The target is DASH complex subunit dad3 from Schizosaccharomyces pombe.

Target sequence: MSLEEKRALQNQILAEYANLASNLETLVKVLQDMVYNPSNNILDSLRDLEKEVGLVYTLYKASVWAILADLENNQEGKSGMFQDES

Starting minibinder sequence: LEEQLRSLRRYFALIARLIDESIATFERIIDMIKRGGFGDPRAINPAERGRDALRRVFVAAEAIRREGVAQIKAAIRAARAARGEPPSPLEAA

Backbone model:
Amino acid sequence: MSLEEKRALQNQILAEYANLASNLETLVKVLQDMVYNPSNNILDSLRDLEKEVGLVYTLYKASVWAILADLENNQEGKSGMFQDES
Amino acid sequence: LEEQLRSLRRYFALIARLIDESIATFERIIDMIKRGGFGDPRAINPAERGRDALRRVFVAAEAIRREGVAQIKAAIRAARAARGEPPSPLEAA
């Protein structure tokens, strides 16, 4: 894969991450809005669901950080950086 | 009460759509990471775990929707009983 193709794919990944963050934040907001509705019998279940979405968001952020760290460490032509470990 | 039922169904339709779109987005990200060979394969693991956790959220959301619908239907039946109305044939099923 060429450098130009890698950079295009990286930008596409970042755009998809932004979409995902927006969707997860909207999902949390919808759940919070429902908590103010009169159906008390499902309220604890909705709060639990909101917590599970929080876990999804944490895993999403871990994936983003892993990719960003990898992008910062990878430069064109640097596949053999172990050569200086002696 | 019937407005509450419509509102509940509307909320859960939105939740289901957001979850479906988010799972699809996770899948696209996972595929692009694999195709791009972006370093350590371990970068894929959190995304896969997030997708799997979101699948569990979908199942839980459907269960909560069913419970909420059942509760509102029960409240409708109780209100009709308080007015001396018999259960409708739809409720007796």

All structures and outcomes here were predicted by computation, and none was measured experimentally.

## Round 1: P46V+G50E

Predicted affinity for the target fell after P46V+G50E. On binder helix 2, Pro46 had rested against target Ala62 and Ser63, whereas valine only grazed the surface. The new Glu50 reached target Leu59, but binder Arg49 lost its contact there. Losing proline's compact fit or putting a charge beside a leucine could each have hurt. The starting design remained the baseline.

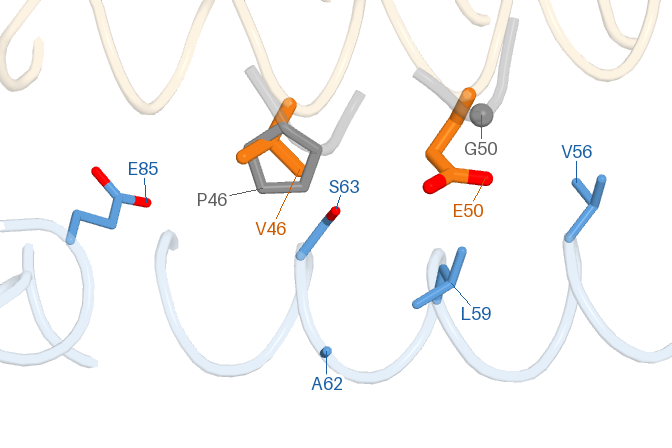
P46V+G50E near target Val56, Leu59, Ala62 and Ser63, with old side chains in gray, new ones in orange and target residues in blue. These views use one predicted model apiece and draw its polar contacts as dashes; the text counts only contacts that most of the models share.

## Round 2: I15K

Variant I15K had far lower predicted affinity than the baseline. Ile15, on binder helix 1, had packed against target Leu27 and Val30. Lysine extended to target Leu31 and Leu49 as well, but these nonpolar neighbours probably left its charge uncompensated. Binder Leu14 and Leu18 also lost contacts, although binder Tyr11 gained hydrogen bonds to the target backbone. The substitution was dropped.

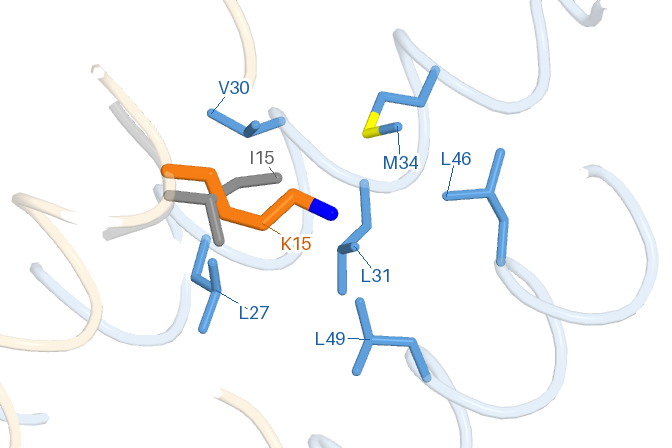
I15K among target Leu27, Val30, Leu31 and Leu49.

## Round 3: L14M+I15V+F26M

L14M+I15V+F26M was predicted to leave binding about as tight as before. Each of these helix 1 positions gave up some packing: Met14 only brushed target Val30, Val15 kept target Leu27 but lost Val30, and Met26 kept target Leu20 but lost Val56. This face seemed to tolerate changes of shape that kept it hydrophobic. The baseline stayed.

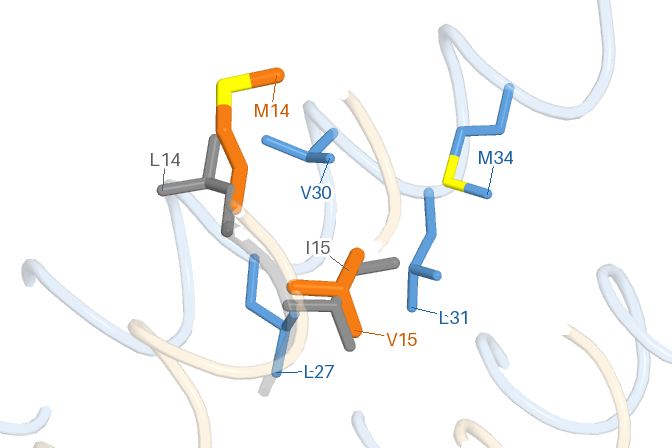
L14M+I15V beside target Leu27, Val30, Leu31 and Met34.

## Round 4: I64T

For I64T, the prediction was improved binding over the baseline. Ile64, on binder helix 2, had touched target Ile42, Ser45, Leu46 and Leu49, and threonine kept all but Leu46. Target Leu49 now met binder Ala61 in place of Val57, which also lost target Val53. A smaller, more polar side chain may suit this junction of target loop and helix, though the contacts offered no clear explanation. I64T entered the baseline.

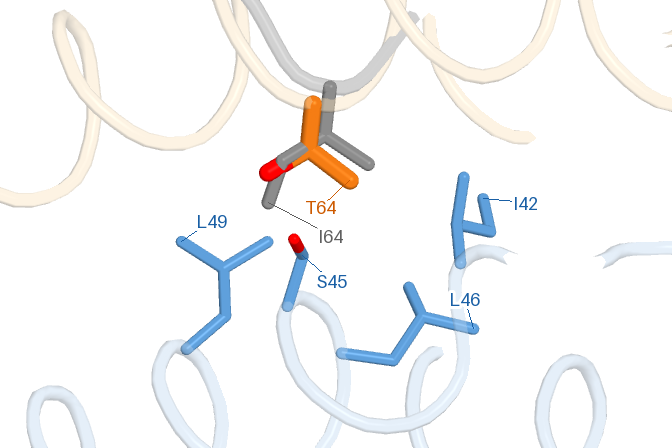
I64T with target Ile42, Ser45, Leu46 and Leu49.

## Round 5: T25S+I29L

Computed affinity improved after T25S+I29L. On binder helix 1, Ser25 preserved threonine's packing against target Glu16 and Leu20 and added a hydrogen bond to Glu16. Binder Leu29 retained target Glu16 and Tyr17 and also reached Ile13. On helix 2, binder Ala43 gained a backbone hydrogen bond to target Ser63. Both polar pairing and wider hydrophobic coverage plausibly helped, but neither substitution was tested alone. Both were carried forward.

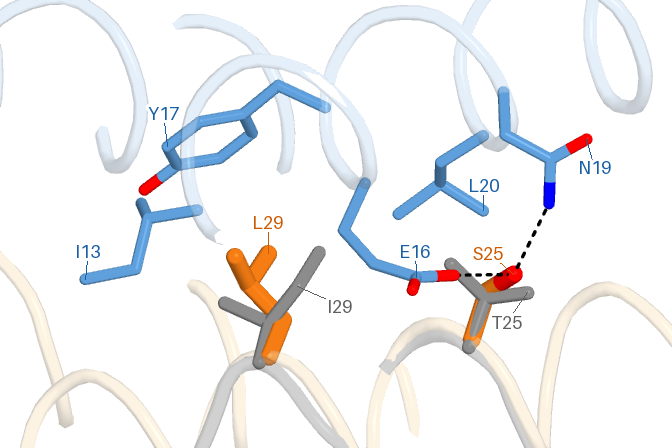
T25S+I29L against target Ile13, Glu16, Tyr17 and Leu20.

## Round 6: Y11K+F38I+R42A

Variant Y11K+F38I+R42A was similar to the baseline in modelled affinity. On binder helix 1, Lys11 kept target Met34 but lost tyrosine's contacts with Val30 and Asp33, including the hydrogen bond to Asp33. In the binder loop, Ile38 still lay against target Gln10, Ile13 and Leu71, exchanging Lys6 and Ile67 for Leu9. Binder position 42, on helix 2, hardly met the target in either form. None was kept.

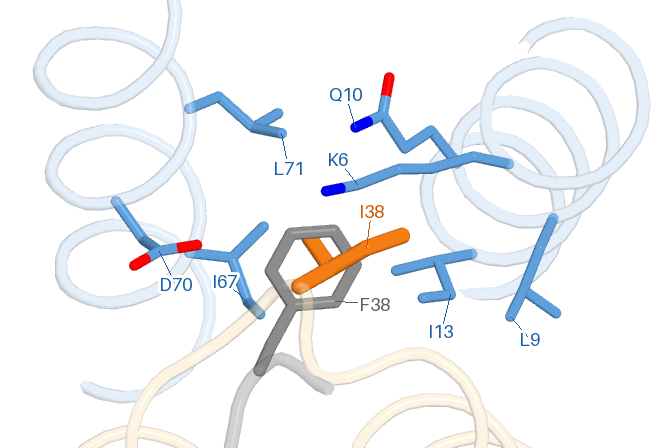
F38I near target Lys6, Leu9, Gln10, Ile13, Ile67 and Leu71.

## Round 7: S22W

S22W was predicted to leave the binder holding the target much less tightly. Ser22, on binder helix 1, had only skimmed target Leu20, Asn23 and Leu24. Tryptophan pressed against target Leu20, Leu24, Val53 and Val56 and hydrogen-bonded to the Leu20 backbone. However, binder Ile19 lost target Leu27, and binder Tyr11 lost its hydrogen bond to target Asp33. The bulky ring probably acted as a wedge, and it was discarded.

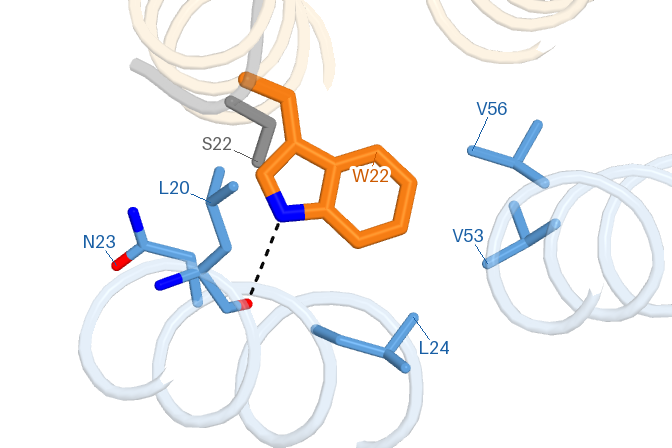
S22W among target Leu20, Asn23, Leu24, Val53 and Val56.

## Round 8: I33Q+D40S+A47L

For I33Q+D40S+A47L, computed binding improved on the baseline. On binder helix 1, Gln33 traded isoleucine's contact with target Ile67 for packing against Ile13 and a hydrogen bond to Tyr17. In the binder loop, Asp40 had scarcely reached target Asp70, whereas Ser40 hydrogen-bonded to it through backbone and side chain, perhaps also relieving charge repulsion. On helix 2, binder Leu47 leaned on target Tyr17 and Ser63, where alanine had only brushed Ser63. Their contributions could not be separated, and all three joined the baseline.

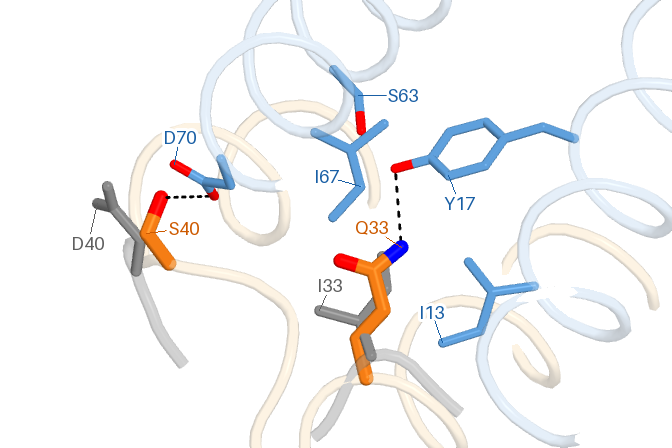
I33Q+D40S with target Ile13, Tyr17, Ile67 and Asp70.

## Round 9: M32V+G36V+P46L

Expected affinity dropped after M32V+G36V+P46L. Met32, on binder helix 1, had spanned target Leu9, Gln12, Ile13 and Glu16, but valine reached only Ile13. Binder Val36 packed against target Leu9, which glycine had only grazed, while binder Leu46 lost proline's contact with target Leu59. Shortening Met32 was a plausible cause, though valine is also a poor helix former, and both variants that replaced Pro46 fared worse. The baseline stood.

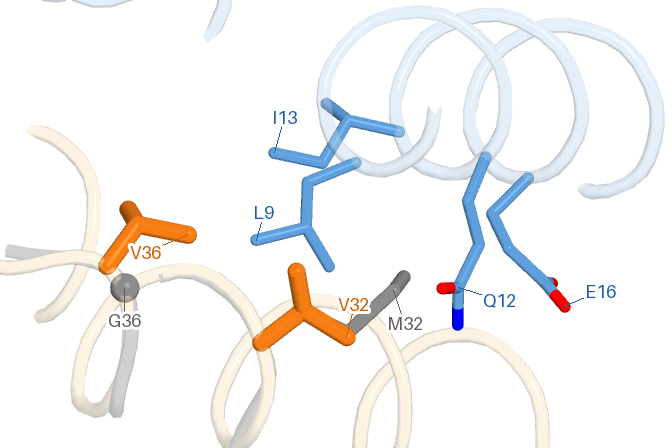
M32V+G36V beside target Leu9, Gln12, Ile13 and Glu16.

## Round 10: A53R

Variant A53R roughly matched the baseline in predicted affinity. Ala53, on binder helix 2, had only just reached target Val56. Arginine packed against target Leu55 and Val56 and formed a salt bridge with Glu52, while binder Tyr11 lost its hydrogen bond to target Asp33. Desolvating and ordering the long side chain may have offset its gains. It was not kept.

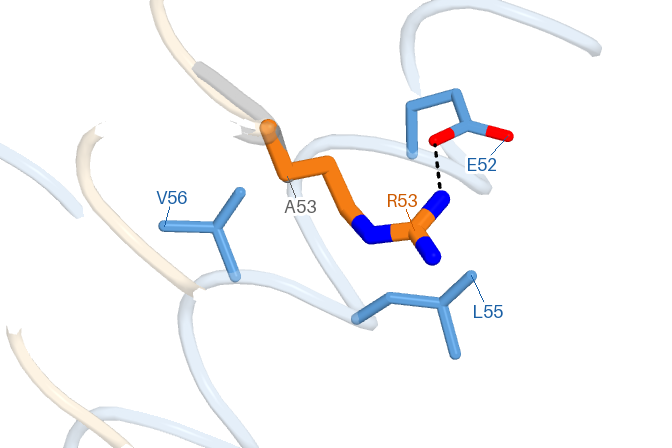
A53R with target Glu52, Leu55 and Val56.

## Round 11: E21S+R28H+F38E

E21S+R28H+F38E was expected to leave the binder bound about as tightly. On binder helix 1, Ser21 hydrogen-bonded to target Asn23, which glutamate had merely skimmed, and His28 replaced arginine's salt bridge to target Glu16 with a hydrogen bond. Binder Glu38 lost all of phenylalanine's packing against target Lys6, Leu9, Gln10 and Ile13. That packing may have mattered little, or the other changes may have compensated. The baseline was retained.

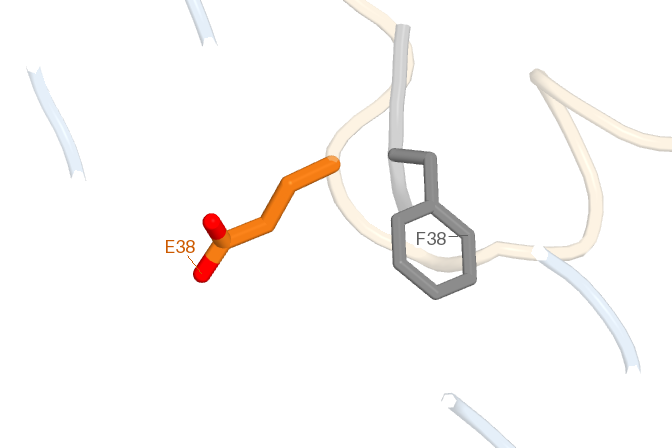
F38E with the old binder laid onto the new pose, and no target residue close enough to be drawn.

## Round 12: Q4E+Y11K

For Q4E+Y11K, modelled binding was essentially unchanged from the baseline. Near the start of binder helix 1, Glu4 loosened glutamine's contact with target Ser39. Binder Lys11 again kept only target Met34, and binder Leu14 slipped off target Val30. This end of the interface appeared forgiving, but neither substitution was adopted.

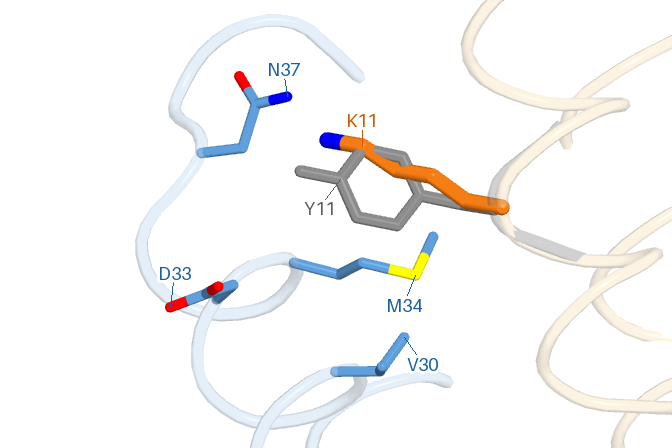
Y11K near target Val30, Asp33, Met34 and Asn37.

## Round 13: Y11K

Predicted affinity was about the same after Y11K alone. Binder Tyr11's packing against target Val30 and Asp33 disappeared along with its hydrogen bond, leaving only the Met34 contact. Unlike at binder position 15, lysine here could presumably keep its charge in solvent. The baseline kept tyrosine.

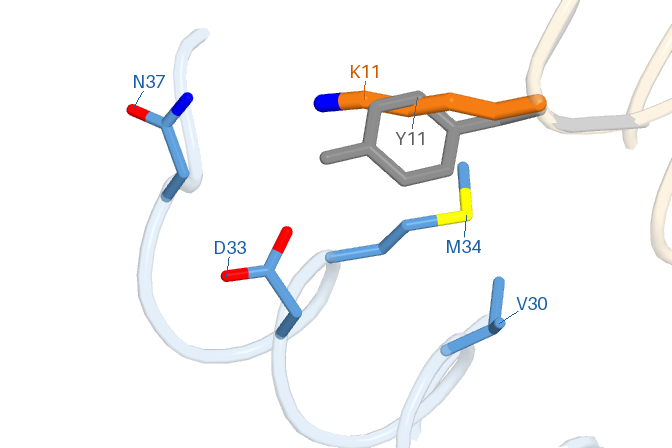
Y11K beside target Val30, Asp33, Met34 and Asn37.

## Round 14: E21S

Variant E21S had a computed affinity similar to the baseline's. Binder Ser21 again turned a glancing contact with target Asn23 into a hydrogen bond, and binder Ser25 gained one to target Asn19, while binder Leu47 lost target Tyr17. The new bonds may simply have replaced bonds to water. E21S was left out.

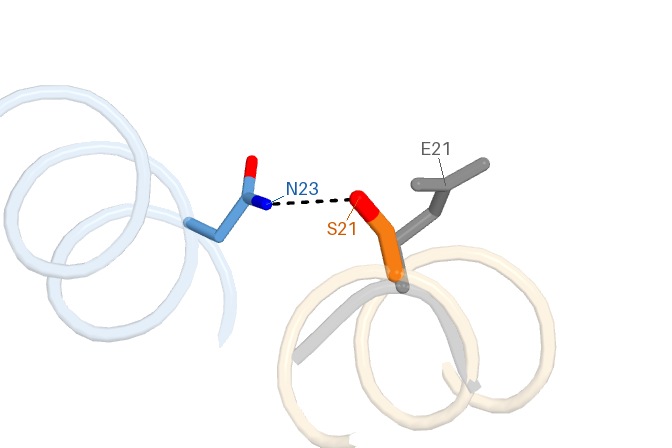
E21S next to target Asn23.

## The resulting design

The best design was the round 8 baseline, carrying T25S+I29L+I33Q+D40S+A47L+I64T. It was predicted to bind far better than the start, with a confidently modelled interface.

Final sequence: LEEQLRSLRRYFALIARLIDESIASFERLIDMQKRGGFGSPRAINPLERGRDALRRVFVAAEATRREGVAQIKAAIRAARAARGEPPSPLEAA

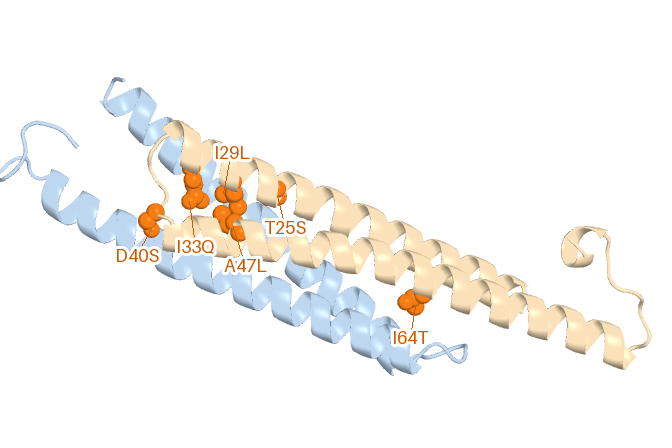
The whole final complex, with the target in pale blue, the binder in pale orange and side chains that differ from the start as orange spheres.

The predictions favored a hydrophobic face on binder helix 1, with Ile15, Leu18, Ile19 and Phe26 along the target from Leu20 to Val30, followed by Leu29 and the long Met32 over target Ile13. They also favored neutral hydrogen-bonding groups: binder Ser25 at target Glu16, Gln33 at target Tyr17 and Ser40 at target Asp70. On binder helix 2, the preferred set was Pro46 and Leu47 by target Ser63, with the small Thr64 by target Ile42 and Ser45. Of the retained substitutions, only I64T was tested alone.

The predictions argued against a charge at binder position 15, a bulky ring at 22 and, less certainly, shortening Met32 or replacing Pro46. Binder position 11 accepted tyrosine or lysine, and extra polar contacts from positions 21 and 53 brought no predicted gain.